# Tuning a minibinder against a cupin domain

The target is a Cupin type-2 domain-containing protein.

Target sequence: MKKYFIQNNPFVVPTTDGKLIEEHHGLATTKNKELSIAHMIAPPGWSEPFQTPEFDEYTYIIKGKKQFIIENEKIILEAGQSIKIEKNTRVQYSNPFDEACEYIAICTPSFSMDLVHREEK

Starting binder: GLSPKEIAKIFLENQGSDGFEALFEILRENNLNTAEELAEFLLEEVGMSEDDVKEVVDQISFYRS

Predicted starting complex, target first:
């Protein structure tokens, strides 16, 4: 068995809001349950509903800015910054700025619809 | 295996992780990379109703990290 795996063909989620979501490791690609890694580009003005995931999520910003709302606090990260959001934390993600936001999201355990608990619009 | 129509019906009834994984296999096997390609495939090749196609596409949009 090889000691490594190179992901050259990530799974592209067919989104309707212009967001690029490429899962490199996780339940839609490598089937591992311990951790998922996704590369994302959120267009200007993008947002999604609040969620209270059963996973920890780490976000590293490659380019642009990403807004997080946690409780009553608005947090904005810029390129080169990262954040860990503890599991069972209600958070909303958005890019209310005028440039695209590119980032890596890492979830542990792996992202799934069973665990994300995203609210309806 | 299950046909694409059977998988889509199961997905509409049970949108947990297993339903999404089965739907993702349809996407990969048929080279469907956009919501429009998926909608066209389900409508024209699979023969699903417009309402069911819209629901599948709407539900997959919730798969976001």
């Amino acid at each position: 068995m090889k000691k490594y795996f190179i992901q050259n063909n990530p799974f592209v989620v067919p989104t309707t809001d212009g967001k690029l979501i490429e899962e490199h490791h996780g339940l839609a690609t490598t089937k591992n349950k311990e951790l998922s890694i996704a590369h994302m580009i959120a267009p200007p003005g993008w947002s999604e509903p609040f969620q209270t995931p059963e996973f920890d999520e780490y976000t590293y910003i490659i380019k642009g800015k990403k807004q997080f709302i946690i409780e009553n606090e608005k947090i904005i990260l810029e390129a080169g910054q990262s954040i860990k959001i503890e599991k069972n934390t209600r958070v909303q993600y958005s890019n209310p700025f005028d440039e695209a936001c590119e980032y890596i999201a890492i979830c542990t355990p792996s992202f799934s619809m069973d665990l994300v608990h995203r609210e309806e619009k | 295996g299950l046909s694409p129509k059977e998988i889509a019906k199961i997905f509409l009834e049970n949108q947990g992780s297993d339903g999404f994984e089965a739907l993702f296999e349809i996407l990969r096997e048929n080279n469907l990379n956009t919501a429009e390609e998926l909608a066209e495939f389900l409508l024209e090749e699979v023969g699903m109703s417009e309402d069911d196609v819209k629901e599948v596409v709407d539900q997959i949009s919730f798969y976001r990290s």

All structures and binding outcomes here are computer predictions, not measurements.

## 1. I60V

Is predicted binding enhanced by the I60V variant? Yes, and it becomes the parent sequence. In the binder's fourth helix, valine rests against target P14 as isoleucine did. Binder S61 gains contact with target T15 and hydrogen bonds to T16, while binder Y63 loses its bond to target E23. The smaller side chain may let its neighbour settle closer.

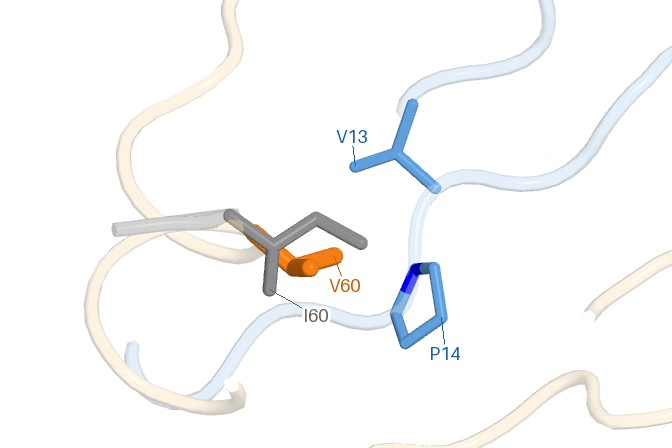
I60V beside target V13 and P14, with the old side chain gray, the new one orange and target residues blue. These views use one predicted model apiece and draw its polar contacts as dashes; some don't hold up in repeat predictions, and the text doesn't count them.

## 2. F20M/T34D/V57S/S61Q

What does F20M/T34D/V57S/S61Q do to modelled binding strength? It falls sharply, and the parent sequence stays. Binder F20 had touched target M113, and binder S61 had bonded to target T16; the other two positions only grazed the target. The variant cannot be placed reliably, so the cause is unresolved.

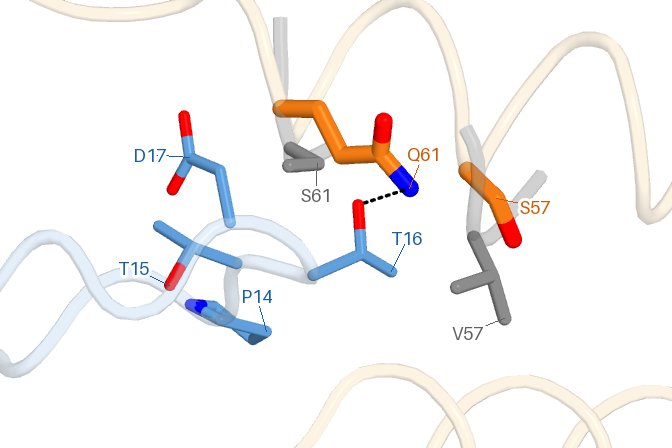
S61Q and V57S near target P14, T15, T16 and D17.

## 3. F62W/R64T

Where does F62W/R64T stand against the parent sequence in predicted binding? Behind it. Binder F62 had lain against target P49, M113 and R118, while binder R64 formed salt bridges with target D17 and E48. Added bulk or lost charge could be responsible, but there is no trustworthy structure to consult.

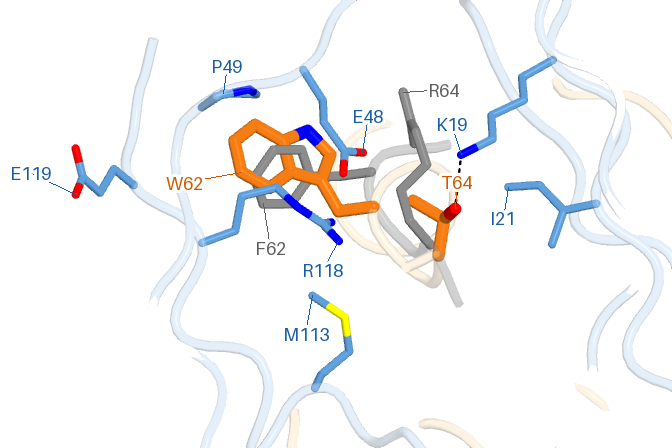
R64T and F62W near target I21, E48, P49, M113 and R118.

## 4. E21I/F62Q

Does E21I/F62Q enhance computed binding? Yes, and both substitutions carry forward. In the second helix, isoleucine meets target L27 and A28, a nonpolar patch that glutamate hardly used. Binder Q62 gives up the ring's packing but keeps the backbone hydrogen bond to target R118. Binder R28 gains a bond to the backbone of target N9, although the bonds to target T16 disappear. Neither substitution can take sole credit.

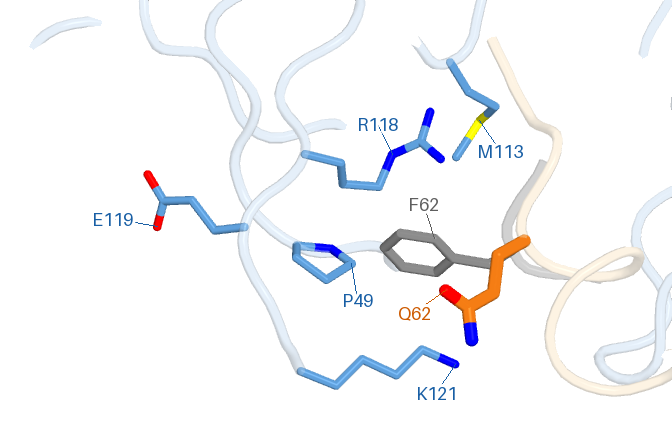
F62Q beside target P49, M113 and R118.

## 5. I21V/F24W/L27F/S65T

How does I21V/F24W/L27F/S65T affect expected binding strength? It drops steeply, leaving no dependable bound arrangement. The three helix positions had together covered target F11, P14, L27 and A28, while the terminal serine touched target F111. Larger aromatics might crowd the helix face, but the other substitutions could matter too.

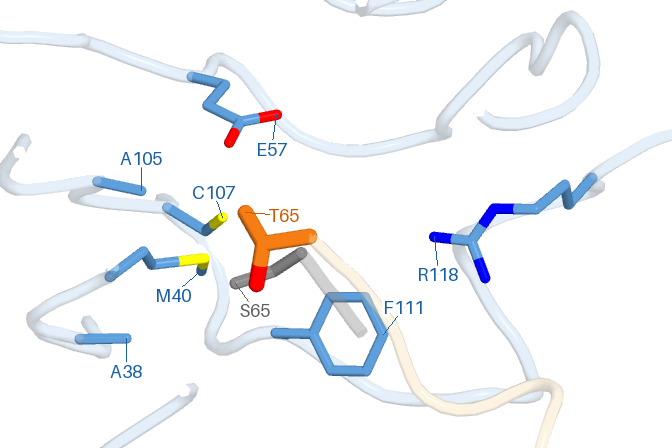
S65T among target A38, M40, E57, F111 and R118.

## 6. R64H

Where does R64H place relative to the parent sequence? Ahead in predicted binding, so it is kept. This position in the binder's tail loses its salt bridge to target D17. Histidine still touches target I21, adds A38, M40 and F111, and hydrogen bonds to E23. A compact polar ring seems suited to this largely nonpolar pocket with an acidic residue in it. Binder S61 also regains its bonds to target T16.

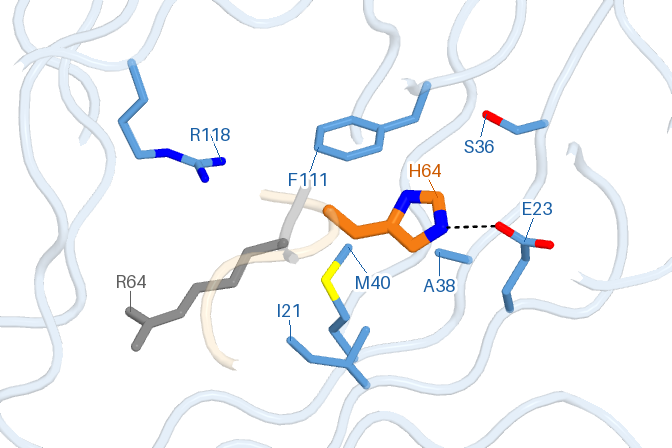
R64H among target I21, E23, A38, M40 and F111.

## 7. Q62Y/H64F/S65Q

Is modelled binding improved by Q62Y/H64F/S65Q? No, it is greatly diminished. In the parent sequence, H64 bonds to target E23, and S65 to target E48, Q51 and R118. Three larger side chains may overfill this region, though the variant's placement is too uncertain to tell.

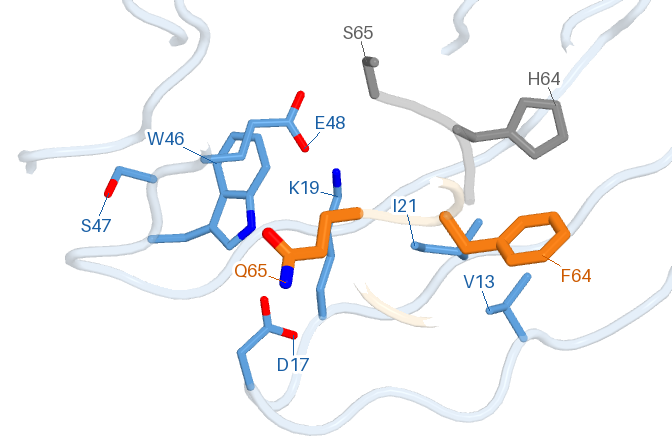
S65Q and H64F laid onto the parent sequence's pose, near target D17, K19, I21 and E48.

## 8. I10R/F20Q/H64M

What is the impact of I10R/F20Q/H64M on predicted binding strength? It increases, and all three enter the parent sequence. Binder Q20 keeps phenylalanine's contact with target M113 and adds hydrogen bonds to target S112, D114 and the M113 backbone. Binder D18 gains a salt bridge to target K33.

Methionine stays in the tail's pocket without bonding to target E23, and binder R10 makes no lasting contact. Glutamine's amide is a plausible source of the gain, but it is not tested alone.

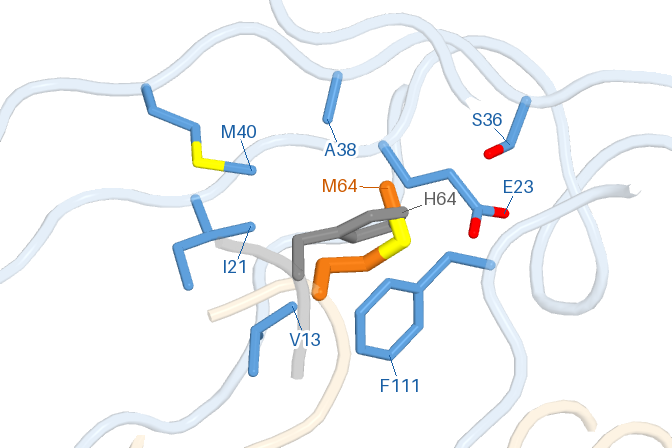
H64M among target V13, I21, E23, A38 and F111.

## 9. N33T

How does N33T compare with the parent sequence in computed binding? About level, and it is not adopted. Threonine in this binder loop leans on target V12, which asparagine only brushed. Other contacts come and go, with no clear net benefit.

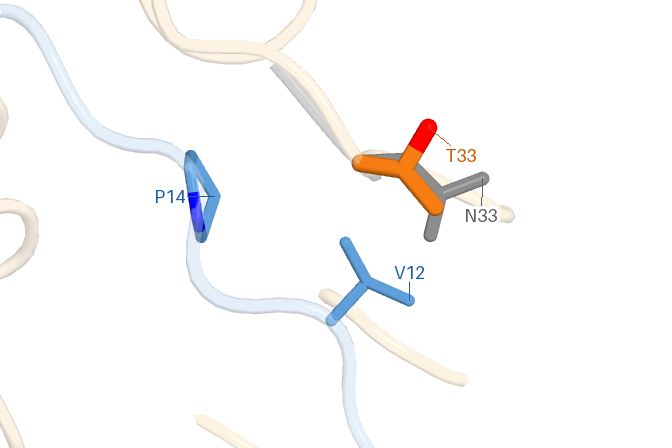
N33T beside target V12 and P14.

## 10. S65N

Does S65N enhance predicted binding? No, it weakens it greatly. The terminal serine had bonded to target E48. Asparagine instead bonds to target Q51, E57 and R118, with backbone bonds to K19 and Y103. Elsewhere, binder F11 leaves target M113, and binder Q20 loses its bond to target S112. These contacts do not readily explain so large a fall.

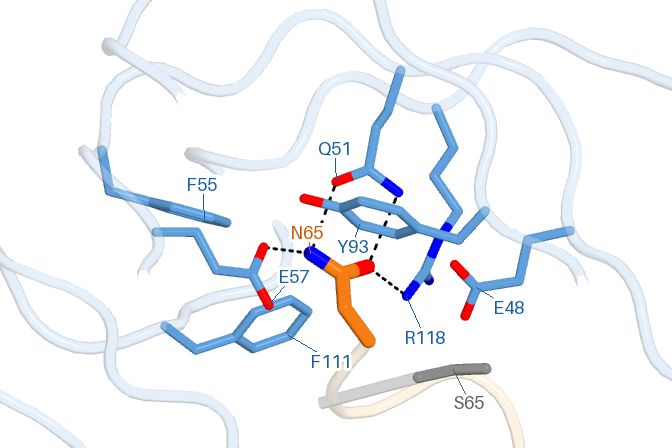
S65N among target E48, Q51, E57, Y93 and R118.

## 11. Q15P/S17Y/M64H/S65N

What happens to modelled binding strength with Q15P/S17Y/M64H/S65N? It rises, giving a new parent sequence. Binder Y17 trades serine's hydrogen bond to target K33 for broader packing across target L27, K33 and S112, while binder P15 scarcely reaches the target. Histidine restores the bond to target E23, and binder S61 bonds to the backbone and side chain of target T16.

Binder N65 makes nearly the same contacts as when it was introduced alone. Its effect may depend on a partner such as binder H64, or the other substitutions may outweigh its cost.

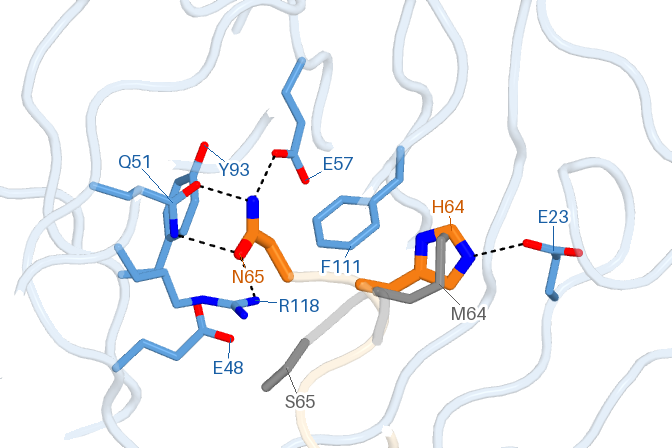
S65N and M64H among target E23, Q51, E57, F111 and R118.

## 12. G16T/Y17E/N33T

Where does G16T/Y17E/N33T stand in expected binding? Roughly level with the parent sequence, which stays. Glutamate still lies against target L27 and K33, and both threonines only skim the surface. An aromatic ring therefore seems dispensable at binder position 17, at least in this combination.

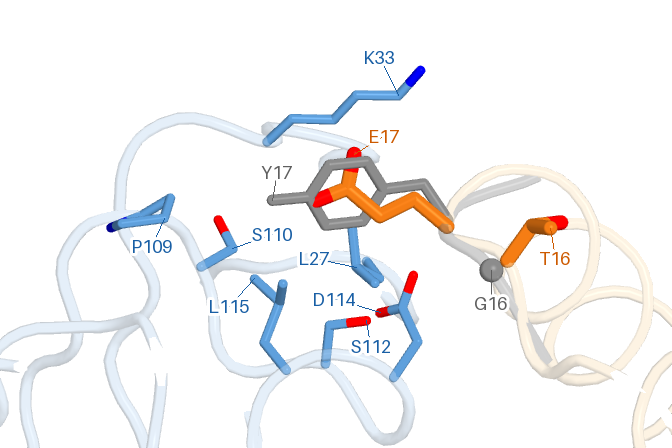
Y17E and G16T near target L27, K33, S112 and D114.

## 13. S61T

Is computed binding strengthened by S61T? No, it is diminished. Serine had touched target T15 and hydrogen bonded to T16. Threonine sits against target P14 and T16 without those bonds, suggesting that its extra methyl group keeps the hydroxyl from lining up.

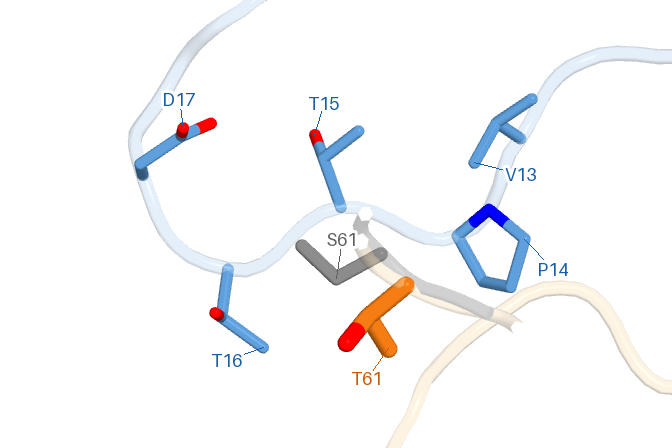
S61T beside target P14, T15 and T16.

## 14. H64F

How does H64F change predicted binding strength? It decreases. Phenylalanine fills the same pocket and even reaches target S36, but cannot hydrogen bond to target E23. Binder S61 also loses its hold on target T16. Since methionine lacked the E23 bond in an improved variant, the larger ring's shape may matter alongside polarity.

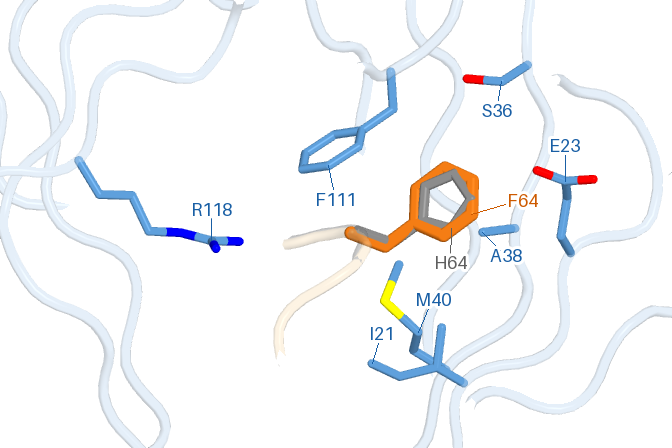
H64F among target I21, E23, S36, M40 and F111.

## 15. G16A

Where does G16A rank against the parent sequence in modelled binding? Far behind. Either residue in this binder loop only grazes target D114, yet binder Q20 and S61 lose bonds to target S112 and T16, respectively. Glycine's flexibility is a tempting explanation, but threonine was tolerated here alongside other substitutions, so the cause remains unclear.

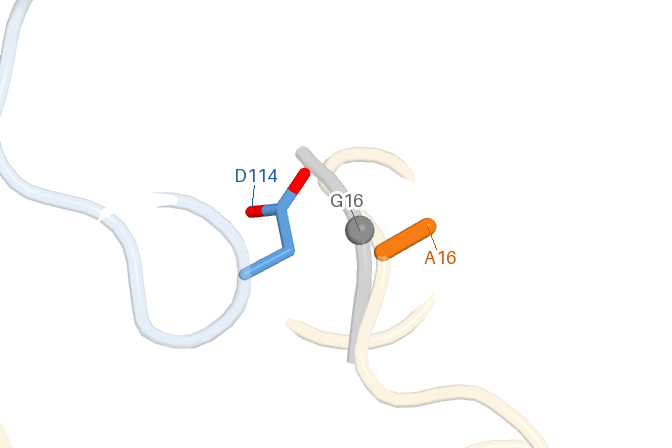
G16A near target D114.

## 16. D58E

Is predicted binding enhanced by D58E? No, it is essentially unaltered, and the parent sequence stays. Neither acid makes a persistent target contact from this spot in the fourth helix, and the charge is unchanged.

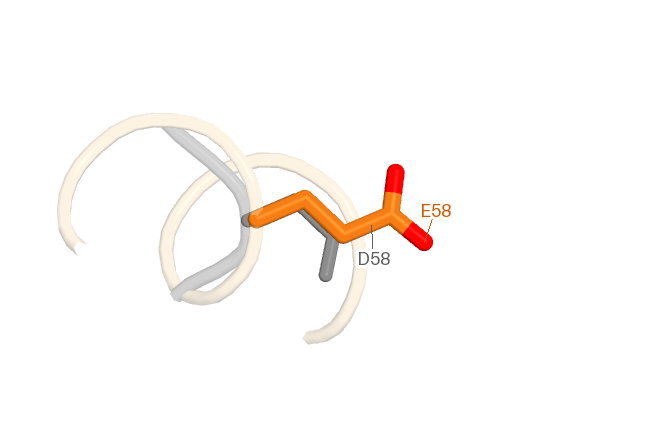
D58E, with no target residue close enough to draw.

## What the target wants

The best design comes from variant 11 and is predicted to bind far better than the start, with a confidently modelled interface. It carries I10R/Q15P/S17Y/F20Q/E21I/I60V/F62Q/R64H/S65N.

Final binder: GLSPKEIAKRFLENPGYDGQIALFEILRENNLNTAEELAEFLLEEVGMSEDDVKEVVDQVSQYHN

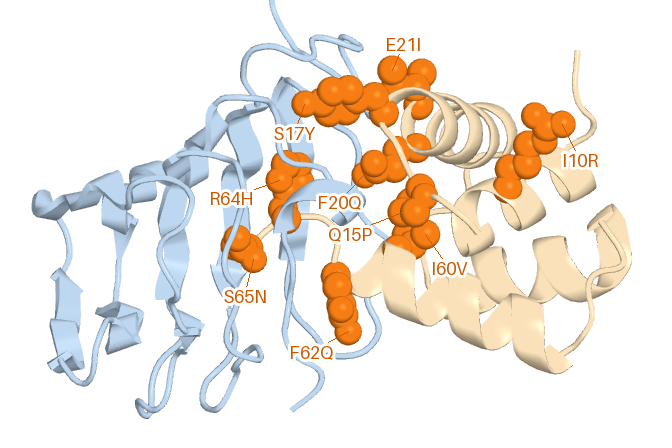
The final complex, with the target pale blue, the binder pale orange and side chains that differ from the start as orange spheres.

Along the binder's second helix, the predictions favor nonpolar side chains at 21, 24 and 27, covering target F11, P14, L27 and A28. Polar contacts flank them: binder Q20 bonds to target S112 and M113, binder R28 bonds to the target backbone, and binder D18 and E25 pair with target K33 and K31. None of these binder positions is tested singly.

Near the binder's C-terminus, single substitutions favor valine at 60 against target P14, serine at 61 for bonding to target T16, and histidine at 64 in the pocket by target E23. Binder Y63 adds broad aromatic packing, while binder N65 appears in a favored design only with accompanying substitutions.

The predictions argue against threonine at 61, phenylalanine at 64, alanine at 16, and enlarging several interface residues at once. They also caution that a residue can gain contacts while the design as a whole fares worse.